# Shaping a minibinder against a CoA-binding domain

The surface this binder covers is made mostly of loops, with a few helical residues alongside. Glycines and prolines offer places for side chains to settle close to the backbone, and charged groups of both signs lie around them. It belongs to the target, a CoA-binding domain-containing protein from Planctomycetota.

Target sequence: MSDAISLFLSAPTYAVAGASARQHKYGNKVFRALIGSGRTAYPLNPITEEIEGHQAYPRIQDLPTVPEAVSIITPPEVTRKVVADAIDAGVKHLWMQPGAEDDEASQAAREAGLTVIDDGSCILVLLARE

The starting design is a helical minibinder of 68 residues: EEYREFMRNYEEEEEEYLRRFYEAVERGDEEEAHRVAEEMSERFGEEKPGIDYYPDYAEYLLRERRRR

Predicted structure:
């Protein structure tokens, strides 16, 4: 297990970009897995106000606290916006699922001091091992 | 060799869906934008979870377009 993965999974608070009112979506599986593991997580969605029975928030800046880690399951164009918000808010760790990667966003995050997982690793696989 | 050709065709198909999606959004064709987003999510979303979000993104982009 890489140091970045270990740091991410040890965070006290999480946000999930990519969760939806459509409960079968991949971002919802990630959100449920984080909650089911006993972790504190908030779902991000620009339109939907409630996801999986939890309050949803449009942006990281709207969350009740700054999350240390953000799981990203969005198209790269959206990933770029989420990463910009994460850097501005003081997030420490990012995990981009397959299909969510953006090289420029990863570079900007790393230059700002964040750890970034963008190597194709799947958070669901890692959470299932616990 | 078969795997590499499969991946090349897969990437070309994905690029075609993306082109159709953004063109539909740009011209305000809401029915087509939603349809392409759902098809793309169903076709690619399991292996590329980032793509599974396109239906939500379609709704967002179309709402932003209507505000203008």
């Amino acid at each position: 297990m890489s140091d970045a993965i270990s740091l991410f999974l040890s965070a006290p608070t999480y946000a999930v970009a990519g969760a939806s009112a459509r409960q079968h979506k991949y971002g919802n599986k990630v959100f449920r897995a984080l909650i089911g593991s006993g972790r504190t997580a908030y779902p991000l969605n620009p339109i939907t106000e409630e996801i999986e029975g939890h309050q949803a928030y449009p942006r990281i800046q709207d969350l009740p606290t700054v999350p240390e880690a953000v799981s990203i399951i969005t198209p790269p164009e959206v990933t770029r916006k989420v990463v910009a918000d994460a850097i501005d808010a003081g997030v420490k760790h990012l995990w981009m699922q397959p299909g969510a990667e953006d090289d420029e966003a990863s570079q900007a995050a790393r230059e700002a001091g964040l750890t970034v997982i963008d190597d194709g690793s799947c958070i669901l696989v890692l959470l299932a091992r616990e | 060799e078969e795997y590499r050709e499969f991946m090349r065709n897969y990437e070309e198909e994905e690029e075609e869906y993306l082109r159709r999606f953004y063109e539909a959004v740009e011209r305000g064709d809401e029915e087509e934008a939603h349809r392409v987003a759902e098809e793309m999510s169903e076709r690619f979303g399991e292996e590329k979870p980032g793509i599974d979000y396109y239906p939500d993104y379609a709704e967002y982009l179309l709402r932003e377009r209507r505000r203008r």

All structures and outcomes here come from computation, and none has been measured in an experiment.

At the start, the binder's third helix supplies most of the contacts, from Pro49 to Arg63, with additions from the first two helices and a loop. Each step makes one or more substitutions in the parent sequence, meaning the best design so far. Target residues are always labelled as such, and all others belong to the binder.

## The third helix and its approach

Step 1. What happens when the third helix takes Tyr54 to Ile, Asp56 to Gly and Arg63 to Lys?

Prediction: The variant is predicted to bind far worse, with no reliable placement on the target. In the parent sequence, Tyr54 rests on target Pro75, Asp56 hydrogen-bonds to target Ser20 and Asn45, and Arg63 lies against target Ile47. Glycine cannot make those side-chain bonds and tends to weaken helices, but any of the three substitutions could be responsible.

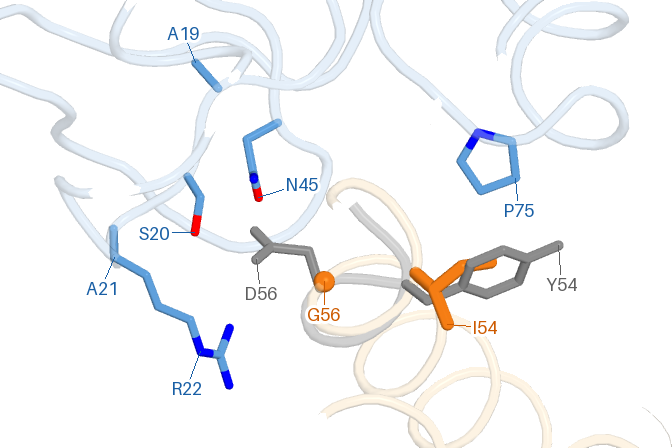
Asp56 to Gly and Tyr54 to Ile are overlaid on the parent pose near target Ser20, Asn45 and Pro75, with old side chains gray, new ones orange and target residues blue. Throughout, dashed lines are the polar contacts of just the one model drawn; the discussion ignores those that don't recur across predictions.

Step 2. How does Lys48 to Phe fare in the loop before the third helix?

Prediction: Predicted affinity decreases sharply. The ring touches target Gly99 just as the lysine does, while Asp52 loses its packing against target Tyr26. Trading a charge for a ring brings no new partner here, though the contacts hardly explain so large a drop.

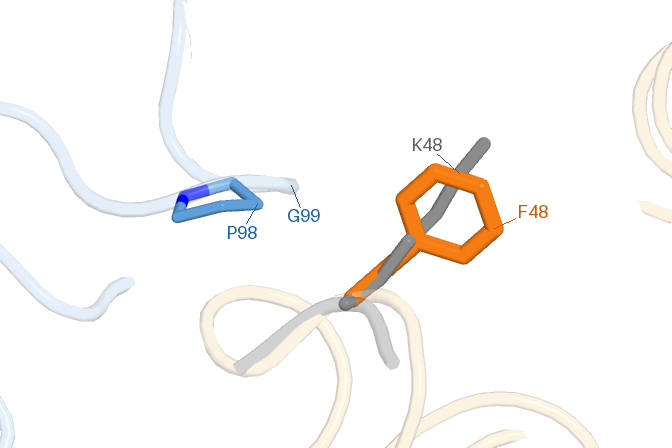
Lys48 to Phe is shown beside target Pro98 and Gly99.

Step 3. What about Glu38 to Arg in the second helix, with Tyr54 to Phe?

Prediction: This pair is predicted to bind far worse, and no dependable complex emerges. Glu38 forms a salt bridge with target Arg22 in the parent sequence, so reversing its charge plausibly turns attraction into repulsion. Phenylalanine keeps the ring that meets target Pro75, but the loss of the hydroxyl is not tested separately.

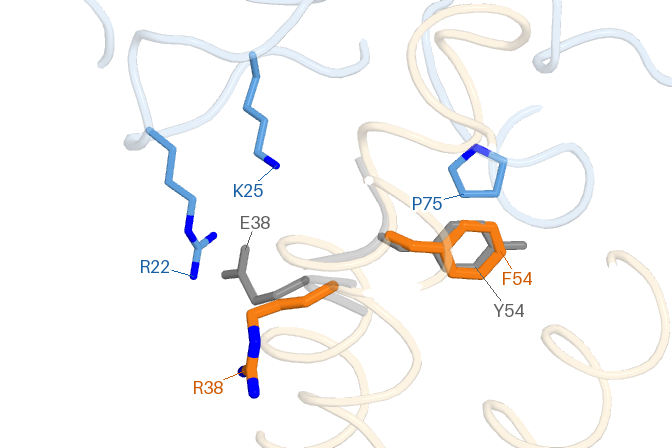
Glu38 to Arg and Tyr54 to Phe appear with target Arg22, Lys25 and Pro75.

## The flanking helices and the loop

Step 4. What follows from Phe6 to Met and Met7 to Arg in the first helix, together with Lys48 to Phe?

Prediction: The combination is predicted to bind better and becomes the parent sequence. Where Met7 has no lasting contact, Arg7 lies along target Glu101 and forms a salt bridge with target Asp103, a good match for this acidic patch. Phe48 now reaches target Pro98 as well as Gly99, and Tyr3 gains contacts with target Pro98, Glu101 and Asp119. Position 6 has no steady partner before or after.

Since Phe48 alone fares badly, the first-helix substitutions appear to change its setting or outweigh its cost.

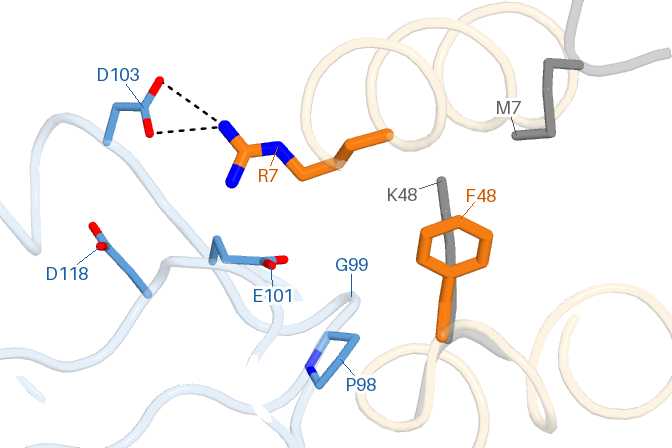
Met7 to Arg and Lys48 to Phe are shown with target Pro98, Gly99, Glu101 and Asp103.

Step 5. What does Ser41 to Gln do in the second helix?

Prediction: There is a large decrease in predicted affinity. Serine hydrogen-bonds to target Lys25, whereas the longer glutamine finds no steady partner. The salt bridges from Glu38 to target Arg22 and from Asp52 to target Lys25 also disappear, although Glu59 picks up target Arg22. A short polar side chain seems to fit this network best.

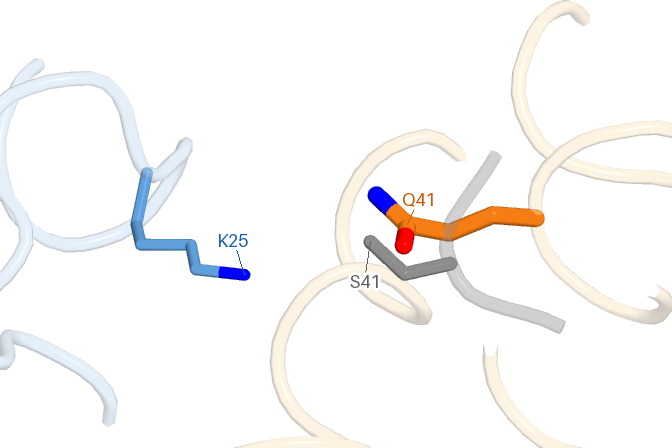
Ser41 to Gln is drawn next to target Lys25.

## The contact face of the third helix

Step 6. How does the design respond to Pro55 to Tyr, Asp56 to Arg and Tyr60 to Trp?

Prediction: It is predicted to bind far worse, and its position on the target becomes uncertain. In the parent sequence, Pro55 only grazes target Arg22 and Lys25, Asp56 hydrogen-bonds to target Ser20, and Tyr60 covers target Pro46 and Ile47. All three replacements are larger and one reverses a charge, so crowding or repulsion may be involved.

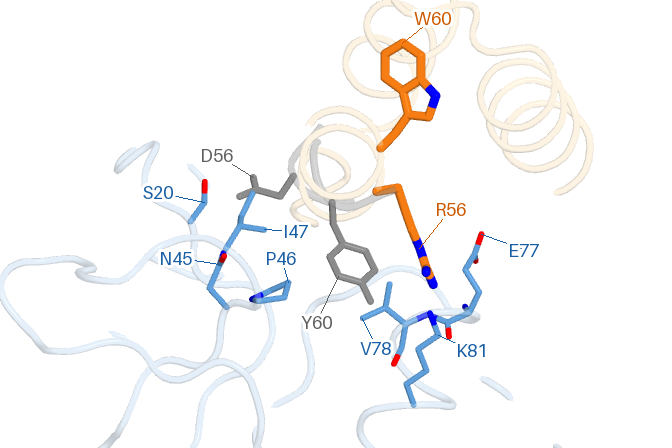
Asp56 to Arg and Tyr60 to Trp are overlaid on the parent pose near target Ser20, Asn45, Pro46 and Ile47.

Step 7. What is the effect of Tyr53 to Leu?

Prediction: Predicted affinity decreases steeply. Leucine still meets target Gly18, Thr74 and Pro75, but Arg7 loses its packing with target Glu101, as does Asp52 with target Tyr26. The broad, flat ring probably seats the binder against these loops in a way that a branched side chain cannot.

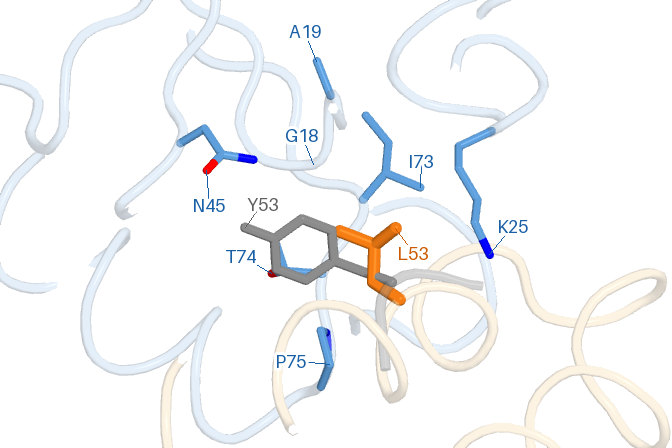
Tyr53 to Leu is shown among target Gly18, Thr74 and Pro75.

Step 8. What comes of Gly50 to Ala, near the start of the third helix?

Prediction: The variant is predicted to bind worse. The backbone hydrogen bond to target Pro98 survives, and alanine adds contacts with target Ile73, Thr74, Gly99 and Ala100. Elsewhere, Asp56 gains a salt bridge to target Arg22, but Ser41 loses its bond to target Lys25 and Glu59 leaves target Ile47. Even a methyl group may be enough to shift the helix in this tight spot.

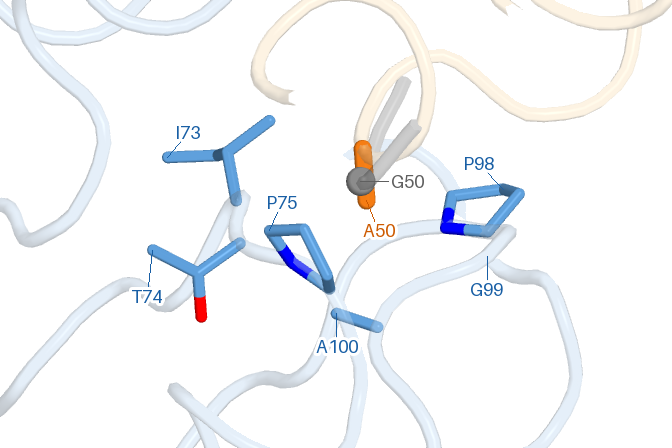
Gly50 to Ala appears with target Ile73, Thr74, Pro98, Gly99 and Ala100.

Step 9. What happens with Tyr22 to Asn in the first helix, plus Gly50 to Asn and Tyr53 to Glu?

Prediction: Predicted affinity decreases greatly, leaving no trustworthy bound arrangement. The substitutions remove the tyrosine that hydrogen-bonds to target Glu77, add bulk beside target Pro98, and replace the ring on target Gly18, Thr74 and Pro75 with a charge. Burying that charge could be costly, but the three effects cannot be separated here.

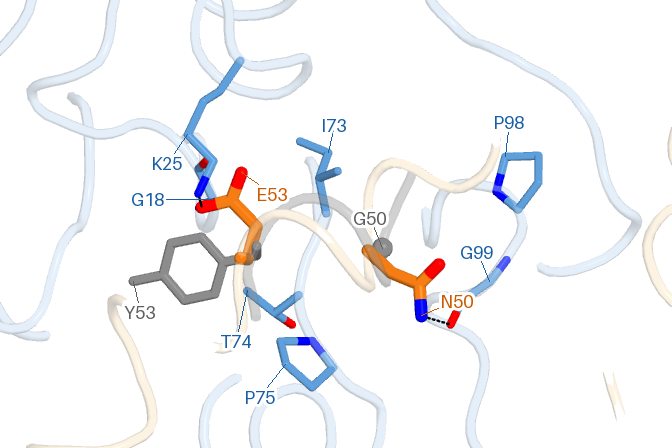
Tyr53 to Glu and Gly50 to Asn are drawn with target Gly18, Thr74, Pro75 and Pro98.

Step 10. How does Gly50 to Asn fare alone?

Prediction: It is predicted to bind far worse. Asparagine touches target Thr74 and hydrogen-bonds to the backbone of target Gly99, but the backbone bond to target Pro98 is gone, and Tyr3 loses contacts too. Together with the alanine result, this suggests that glycine's lack of a side chain lets the two backbones meet comfortably.

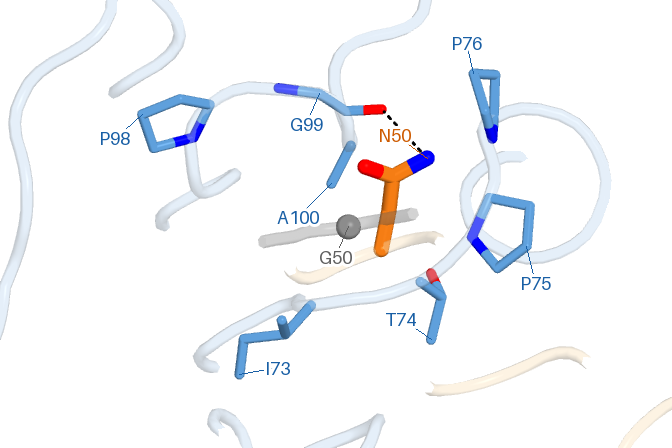
Gly50 to Asn is shown near target Thr74, Pro98 and Gly99.

## Around the turn into the third helix

Step 11. What results from Glu14 to Ser in the first helix and Glu46 to Arg in the second?

Prediction: Predicted affinity increases, and both substitutions join the parent sequence. Glu46 only brushes target Tyr26, while Arg46 makes a backbone hydrogen bond with it, and Ile51 gains contact with target Gly99. Position 14 has no steady target contact in either form. Removing two negative charges from an acidic binder may also help, so neither substitution can claim the credit alone.

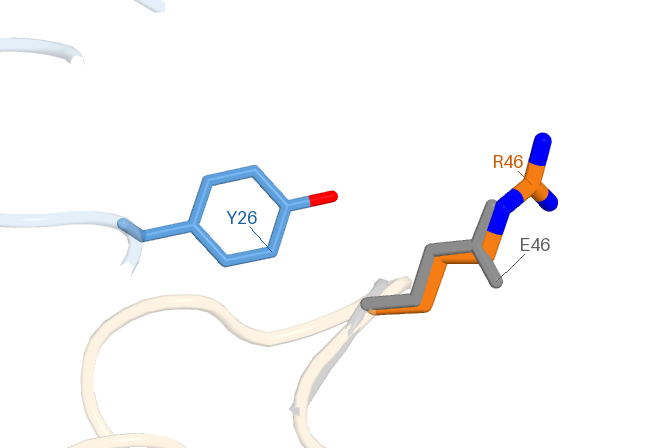
Glu46 to Arg is drawn beside target Tyr26.

Step 12. What does Ile51 to Ala do early in the third helix?

Prediction: This variant is predicted to bind better and is carried forward. Alanine gives up the contact with target Gly99, and Asp52 loses a backbone bond to target Lys25. In exchange, Tyr53 reaches target Val78, while Asp56 hydrogen-bonds to target Asn45 and touches target Ile47. A small, helix-friendly residue may let its neighbors settle more favorably.

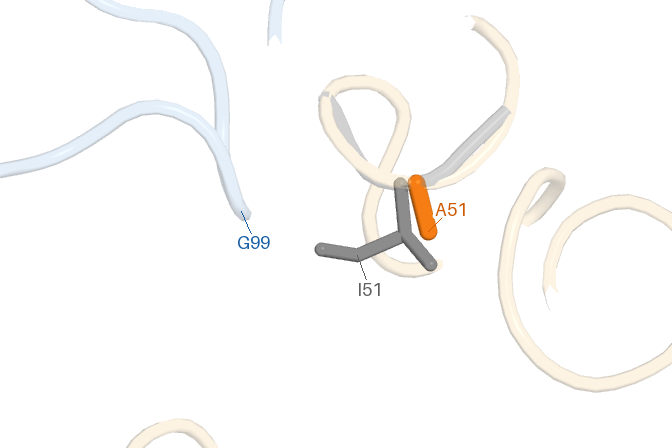
Ile51 to Ala is shown next to target Gly99.

## The acidic patches and the rim

Step 13. How does Tyr3 to Lys play out in the first helix?

Prediction: Predicted affinity is essentially unchanged, and the parent sequence keeps its tyrosine. Tyr3 touches target Pro98, Glu101, Asp119 and Gly120, whereas lysine retains only the last of these. Either those contacts contribute little, or a positive charge near acidic residues makes up for them.

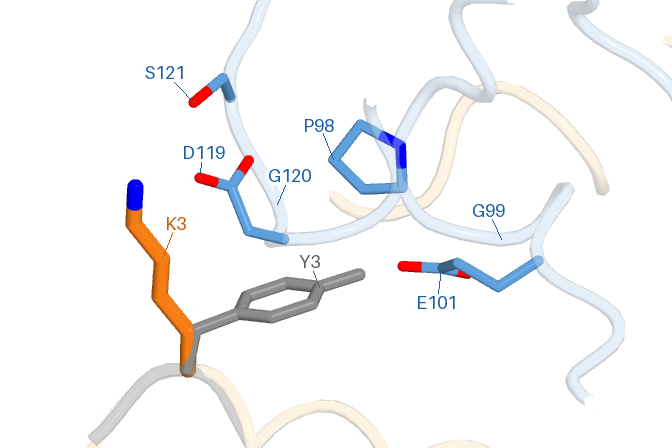
Tyr3 to Lys appears with target Pro98, Glu101, Asp119 and Gly120.

Step 14. What about Tyr57 to Lys in the third helix?

Prediction: The design is predicted to bind worse. Lysine lies against target Glu77 and Val78 as the tyrosine does, but brings its positive charge close to target Lys81, a likely source of repulsion. Target Arg22 also switches its salt bridging from the binder's Glu38 to Asp56 and Glu59.

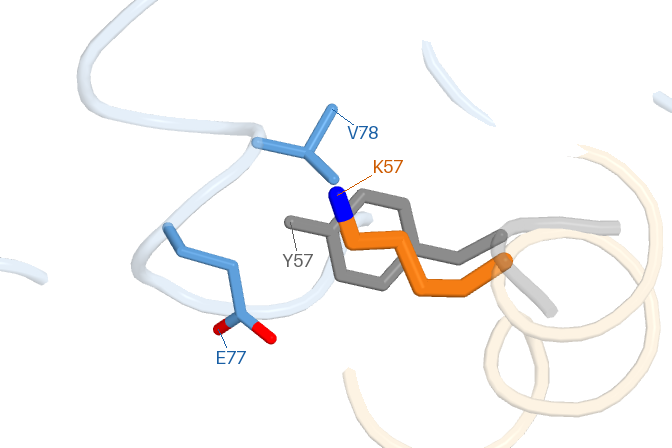
Tyr57 to Lys is drawn with target Glu77 and Val78.

Step 15. What follows from Tyr3 to His, Arg7 to Gln and Glu59 to Tyr?

Prediction: Predicted affinity decreases. His3 hydrogen-bonds to the backbone of target Asp119 and Tyr59 stays on target Ile47, but neutral Gln7 cannot keep the salt bridge to target Asp103. Phe48 and Pro49 also lose contact with target Pro98. The missing salt bridge is a plausible cause, though it is not isolated.

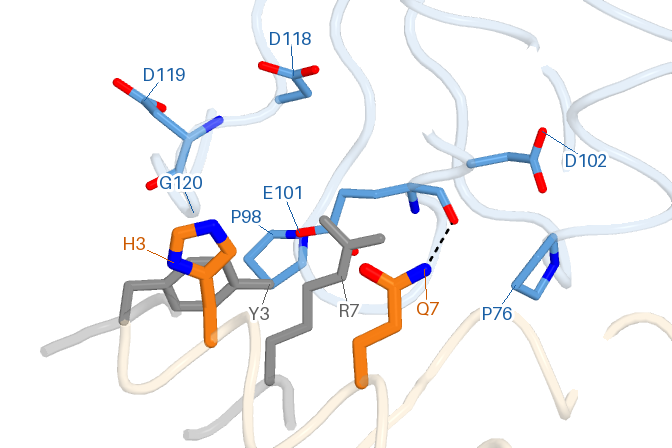
Tyr3 to His and Arg7 to Gln are shown near target Pro76, Glu101, Asp119 and Gly120.

Step 16. What is the effect of Arg7 to Asp, Phe48 to Gly and Arg63 to Tyr?

Prediction: The trio is predicted to bind far worse, and the complex cannot be modelled reliably. Asp7 would face the acidic target Glu101 and Asp103, and Gly48 has no ring to lay over target Pro98 and Gly99. Tyr63 replaces an arginine that hydrogen-bonds to the backbone of target Ile47. Each could contribute.

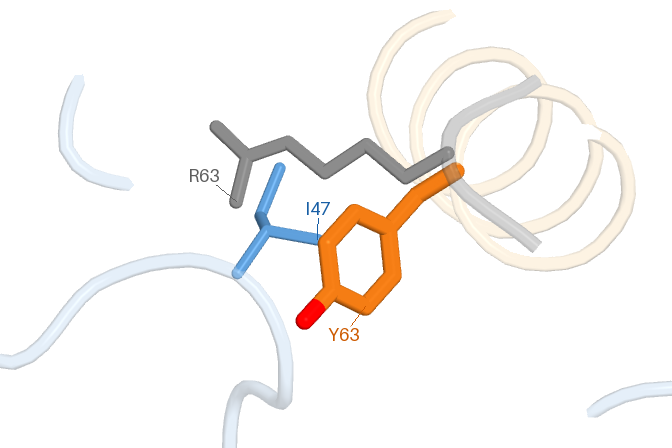
Arg63 to Tyr is overlaid on the parent pose beside target Ile47.

## The whole interface

The best design is the parent sequence established in step 12: EEYREMRRNYEEESEEYLRRFYEAVERGDEEEAHRVAEEMSERFGREFPGADYYPDYAEYLLRERRRR

It carries Phe6 to Met, Met7 to Arg, Glu14 to Ser, Glu46 to Arg, Lys48 to Phe and Ile51 to Ala. It is predicted to bind far better than the starting design, and its interface is modelled with confidence.

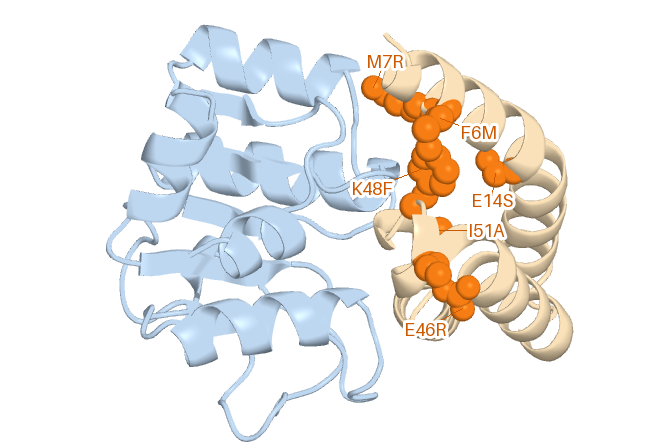
The final complex shows the target in pale blue and the binder in pale orange, with side chains that differ from the start as orange spheres.

The predictions favor a third helix that sits close to the target's loops. That means glycine at position 50 for the backbone bond to target Pro98, a small alanine at 51, tyrosine at 53 against target Gly18, Thr74 and Pro75, and tyrosine at 57 over target Glu77 and Val78. Beside this helix, they favor the short, polar Ser41, which shares target Lys25 with the binder's Asp52.

Other preferences rest on combined substitutions and are less certain: Arg7 facing the acidic patch, Glu38 opposite target Arg22, Arg46 by target Tyr26, Asp56 at target Ser20 and Asn45, and the binder's Tyr60 and Arg63 around target Ile47. Phe48 is favored only in the company of Met6 and Arg7, while position 3 accepts either tyrosine or lysine.

The predictions argue against adding bulk at position 50, lengthening Ser41, giving up the rings at 53 and 57, or bringing like charges together. Across these steps, they appear to reward a well-seated helix more than extra contacts at any one position.